Designing an antibody Fv against a GFA family protein

The target, a GFA family protein from Pseudomonadota: MERTASCLCGDLRITVDGDPAQVNMCSCTECQRRSGSAFQLGTFFQESQIKAIEGESRIYTRTGGSGNAIDLHFCPTCGVSVYFRPAARPSIVGIHGGCFADPDFPAPNTAGWNKHKHDWVVIPDGTEGFDENPQ

The starting Fv: VH: EVQLVQSGAEVKKPGESLKISCKGSGYDFTKRYIGWVRQMPGKGLEWMGIIWPRDSYTRYSPSFQGQVTISADKSISTAYLQWSSLKASDTAMYYCARRSKDSLTNALAIWGQGTMVTVSS VL: DIQMTQSPSTLSASVGDRVTITCRASQSILSYLAWYQQRPGKAPKLLIYKASTLESGVPSRFSGSGSGTEFTLTISSLQPDDFATYYCQHGSESSYELTFGQGTKVEIK

The site runs from target E47 to T61, through strand and loop residues, and takes in D11, D71, H73, P76, T77, R85 and P90. At the start, the heavy chain covers D11, much of K51 to R58, P76 and T77, while the light chain meets E47, I59 and R85.

Binder residues carry H: (heavy) or L: (light), and unprefixed residues are the target's. Numbering is sequential along each chain. Every structure here, like every gain, loss or tie, is computed rather than measured. Each design is built on and compared with the best so far, called the working design.

1. The swap is S to P at position L:94, in CDR-L3, where serine only grazes I59, T61 and D71. It is predicted to be neutral and is not kept. Proline rests against I59 and D71, and L:E93 gains a hydrogen bond to H73, but H:R54 stops packing against T77. These small changes may cancel out.

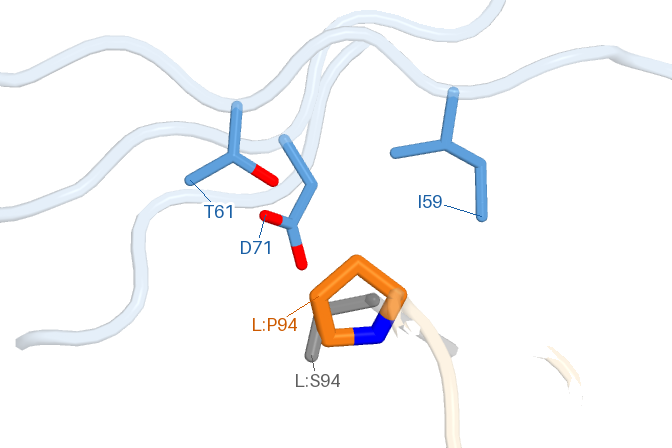
S to P at position L:94 beside I59, T61 and D71, with the old side chain gray, the new one orange and target residues blue. The close-ups each come from a single predicted structure, whose polar contacts are dashed; the description keeps to bonds found in a majority of the models.

2. This design pairs Y to F at position H:57, in CDR-H2, with S to T at position L:94. The tyrosine lies against R58, and the serine skims I59, T61 and D71. Affinity is expected to stay about level, so the starting Fv stands. Phenylalanine keeps the R58 contact and threonine leans on D71, suggesting that the tyrosine hydroxyl adds little.

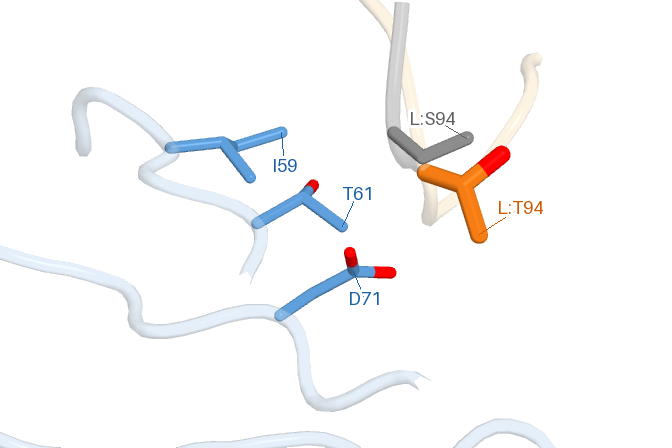
S to T at position L:94, near I59, T61 and D71.

3. CDR-H3 receives R to K at position H:99 and S to T at position H:103. The arginine forms a salt bridge with E56, while the serine hardly reaches I53. The pair is expected to enhance affinity, and this becomes the working design. Lysine keeps the bridge. H:T103 hydrogen-bonds to the backbones of I53 and G55, including a main-chain pairing with I53. H:D102 also settles against A52, though H:R54 loosens from T77. The backbone bonds are a plausible source of the gain, but neither swap is tested alone.

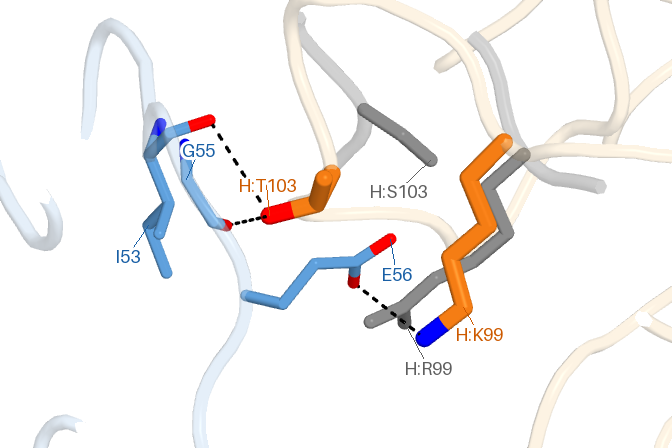
S to T at position H:103 and R to K at position H:99, with I53, G55 and E56.

4. Next is L to I at position H:104, a CDR-H3 residue nestled against I50 and I53. The predicted effect is neutral, and leucine stays. Isoleucine touches the same residues, so this hydrophobic patch seems to accept either branching pattern.

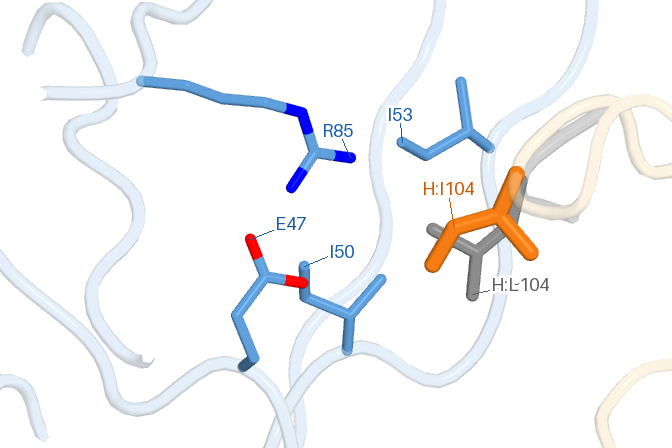
L to I at position H:104, among E47, I50, I53 and R85.

5. The swaps are K to N at position H:99 and K to I at position H:101. These CDR-H3 lysines form salt bridges with E56 and E54, respectively. The design is predicted to be strongly deleterious and is dropped. No reliable bound arrangement emerges, so new contacts cannot be described. Removing positive charges that face an acidic stretch is the likely cause.

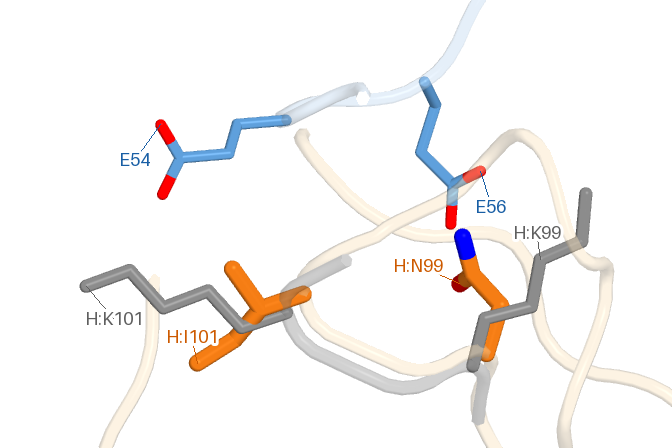
K to I at position H:101 and K to N at position H:99, overlaid on the earlier design's pose beside E54 and E56.

6. Here R to Q at position H:54, in CDR-H2, accompanies T to L at position H:103. The arginine brushes T77, and the threonine bonds to the I53 and G55 backbone. Together they are expected to reduce affinity sharply, and neither is kept. Glutamine finds no stable partner, while leucine lies against G55 and E56 without the backbone bonds. The H:R32 bridge to E56, the H:K101 bridge to E54 and the H:D102 contact with A52 also vanish, perhaps because the bulkier leucine shifts the loop.

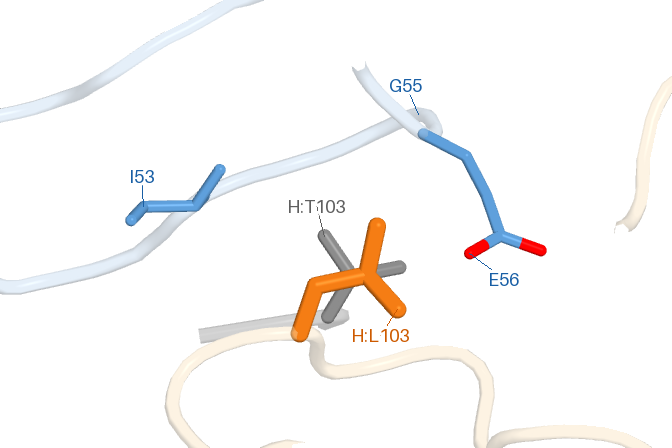
T to L at position H:103, with I53, G55 and E56.

7. This design combines R to Y at position H:32, in CDR-H1, with D to V at position H:102. The arginine forms a salt bridge with E56, and the aspartate touches A52 and bonds to the I53 backbone. The result is predicted to be highly deleterious and is discarded. Tyrosine touches E56 but cannot pair with its charge, and valine meets E54. New contacts appear elsewhere, but probably cannot offset the further loss of the H:K101 bridge and the main-chain pairing of H:T103.

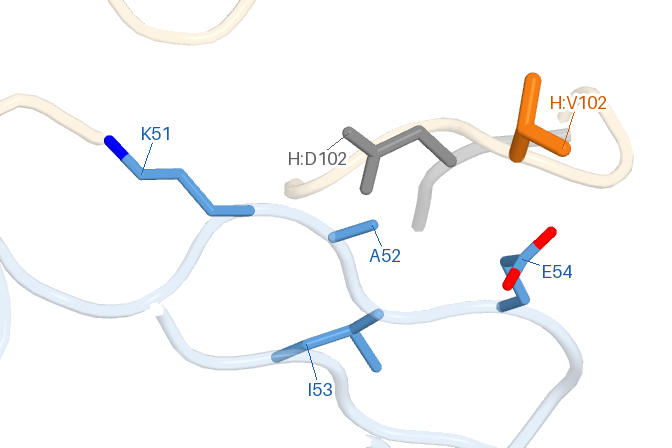
D to V at position H:102, alongside K51, A52, I53 and E54.

8. The swaps are Y to K at position H:33, in CDR-H1, and Y to R at position L:96, in CDR-L3. H:Y33 lies against E56, shares a backbone hydrogen bond with it, and bonds to the S57 backbone. L:Y96 rests on I59 and bonds to its backbone. A large reduction in affinity is expected, so both tyrosines stay. The complex cannot be modelled with confidence. Flexible, charged side chains may be poor substitutes for rings that both pack and hydrogen-bond.

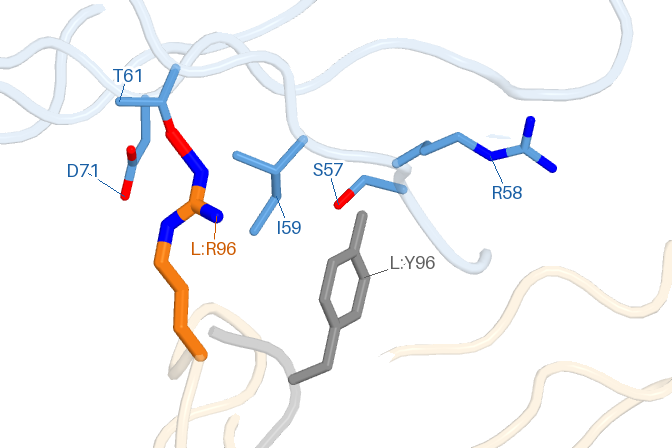
Y to R at position L:96, with S57, R58, I59, T61 and D71.

9. T to D at position H:103 comes with E to L at position L:93, in CDR-L3. The threonine bonds to the I53 and G55 backbone, and the glutamate forms a salt bridge with R85. The pair is predicted to be severely deleterious and is set aside. Aspartate keeps the main-chain pairing but puts negative charge near E56, and the H:R32 and H:K101 bridges break. Leucine touches R85 without a bridge and gains a backbone hydrogen bond with H73. Repulsion from E56 is a reasonable suspect, though either swap could contribute.

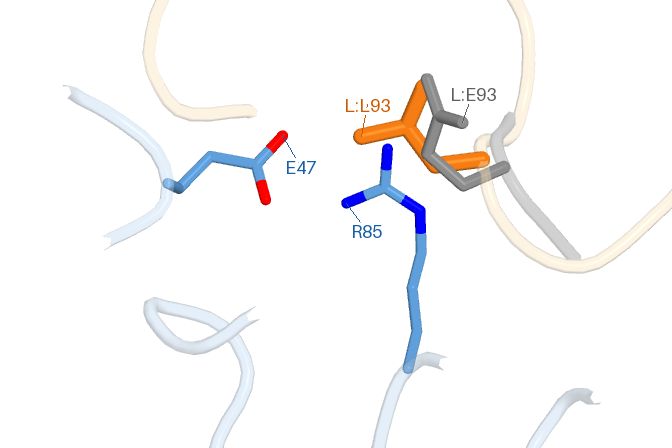
E to L at position L:93, near E47 and R85.

10. This design makes W to F at position H:52, in CDR-H2, and D to N at position H:102. The tryptophan sits against E56 and P76, while the aspartate contacts A52 and the I53 backbone. The combination is predicted to be beneficial, and both swaps enter the working design. The new residues keep those contacts, and H:R54 packs against T77 again. The contacts explain little, although shedding a negative charge near E54 and E56 may help.

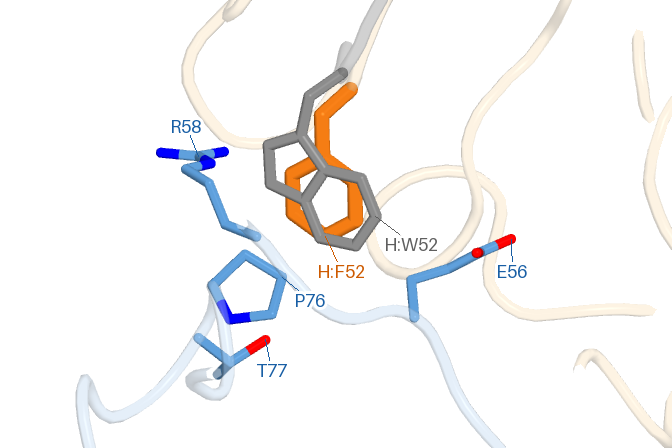
W to F at position H:52, with E56, R58, P76 and T77.

11. Y to L at position H:33 is paired with S to G at position L:94. The tyrosine engages E56 and S57, while the serine lightly touches I59 and D71. These swaps are expected to reduce affinity greatly and are dropped, with no dependable model of the complex. Since other swaps at L:94 are tolerated, losing the tyrosine is the likelier cause, though glycine could also loosen CDR-L3.

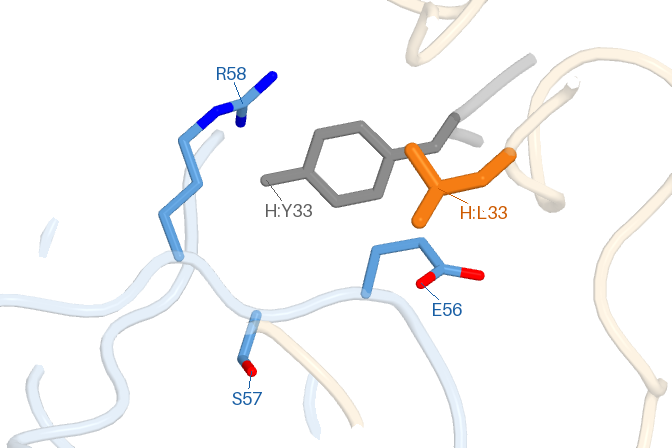
Y to L at position H:33, beside E56, S57 and R58.

12. The swaps are F to L at position H:52 and Y to M at position L:96. The phenylalanine contacts E56 and P76, and the tyrosine both touches I59 and bonds to its backbone. The design is predicted to be deleterious and is not kept. Leucine reaches only P76, while methionine touches I59 without the hydrogen bond. Each seems to do just part of the aromatic residue's job.

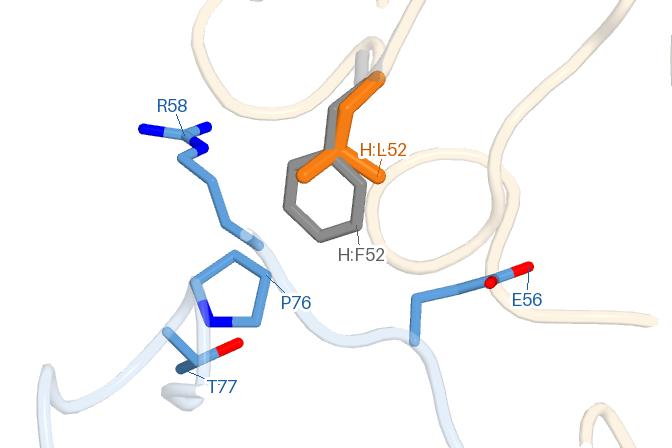
F to L at position H:52, with E56, R58, P76 and T77.

13. Here R to L at position H:32 joins L to F at position L:30, in CDR-L1. The arginine bridges to E56, and the light-chain leucine is in faint contact with E47 and P90. Predicted affinity is much reduced, so the working design stands. H:L32 lies against G55 and E56, and L:F30 against P90 and S91, but the H:32 and H:K101 salt bridges are gone. As in design 7, added packing apparently cannot replace charge pairing.

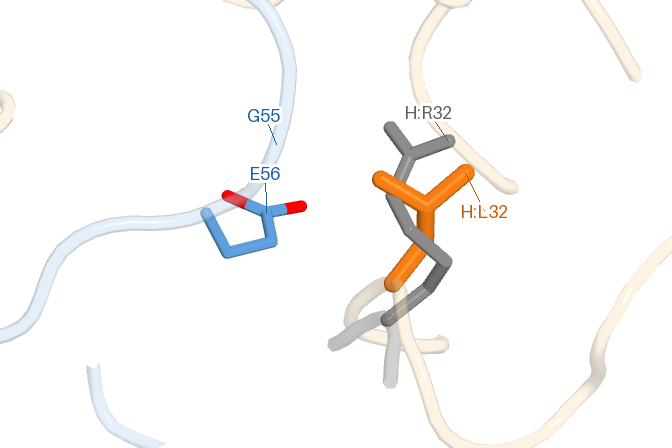
R to L at position H:32, next to G55 and E56.

14. This design has Y to R at position H:33 and S to L at position L:95. The tyrosine hydrogen-bonds with E56 and S57, whereas the CDR-L3 serine has no consistent partner. The pair is predicted to be strongly deleterious and is discarded, again without a trustworthy binding pose. A positive charge near E56 does not seem to compensate for the tyrosine, although H:33 is not changed alone.

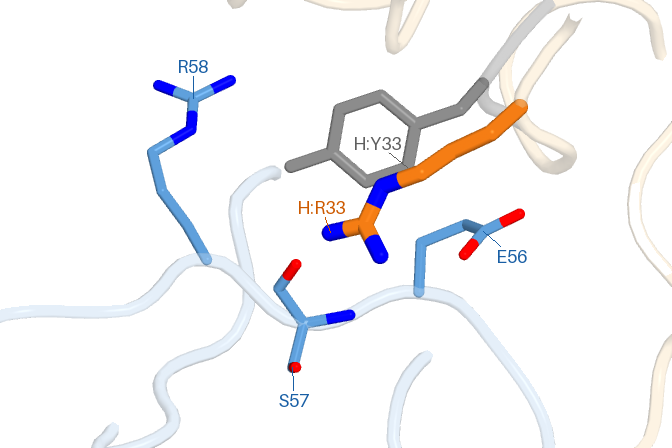
Y to R at position H:33, overlaid on the earlier design's pose with E56, S57 and R58.

15. L to I at position H:104 is tried on the current working design, where leucine still meets I50 and I53. No appreciable change in affinity is expected, and leucine is retained. Isoleucine again preserves the contacts, suggesting that the two are interchangeable here.

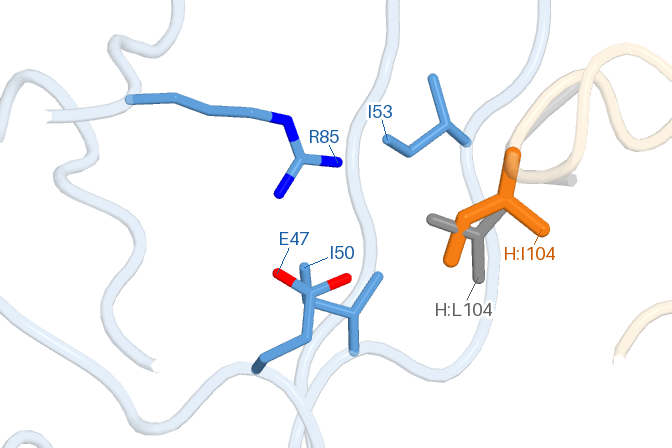
L to I at position H:104, with E47, I50, I53 and R85.

16. The swap is E to Q at position L:93. In the working design, this glutamate lies against R85 but no longer forms a salt bridge. The swap is expected to enhance affinity and is kept. Glutamine holds the contact and adds a hydrogen bond to R85, as does L:Y32. A neutral amide may suit this spot because it can bond to R85 without bringing negative charge near E47.

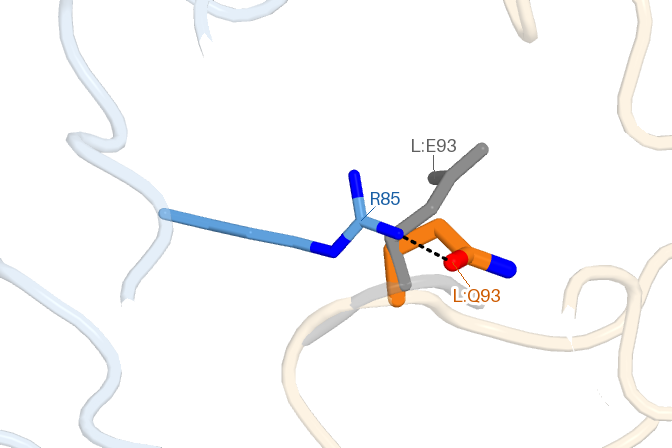
E to Q at position L:93, beside R85.

Design 16 is the best overall, with a confidently modelled interface and predicted affinity far above that of the start. It carries W to F at position H:52, R to K at position H:99, D to N at position H:102, S to T at position H:103 and E to Q at position L:93.

Its sequence: VH: EVQLVQSGAEVKKPGESLKISCKGSGYDFTKRYIGWVRQMPGKGLEWMGIIFPRDSYTRYSPSFQGQVTISADKSISTAYLQWSSLKASDTAMYYCARKSKNTLTNALAIWGQGTMVTVSS VL: DIQMTQSPSTLSASVGDRVTITCRASQSILSYLAWYQQRPGKAPKLLIYKASTLESGVPSRFSGSGSGTEFTLTISSLQPDDFATYYCQHGSQSSYELTFGQGTKVEIK

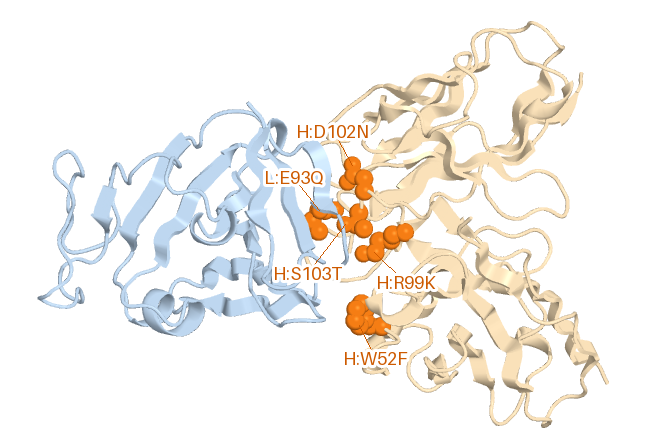
The whole final complex, with the target pale blue, the binder pale orange and side chains that differ from the start as orange spheres.

The predictions favor a binder that meets E54 and E56 with positive charge, from H:R32, H:K99 and H:K101, and hydrogen-bonds to the backbone from I53 to I59. Small, neutral polar residues serve that purpose at H:102 and H:103, as do tyrosines at H:33 and L:96. They also favor an aromatic ring at H:52, leucine or isoleucine at H:104, and glutamine at L:93 facing R85. H:57 accepts tyrosine or phenylalanine, and L:94 tolerates proline or threonine. Salt bridges from H:K31 to D11, H:D55 to R58 and L:K50 to E47 support the modelled interface but go untested.

The changes to avoid are removing those positive charges, replacing the backbone-binding tyrosines, and putting a bulky or acidic residue at H:103. These warnings all come from paired swaps, so they are firmest where the predicted loss recurs, at H:32, H:33 and H:103.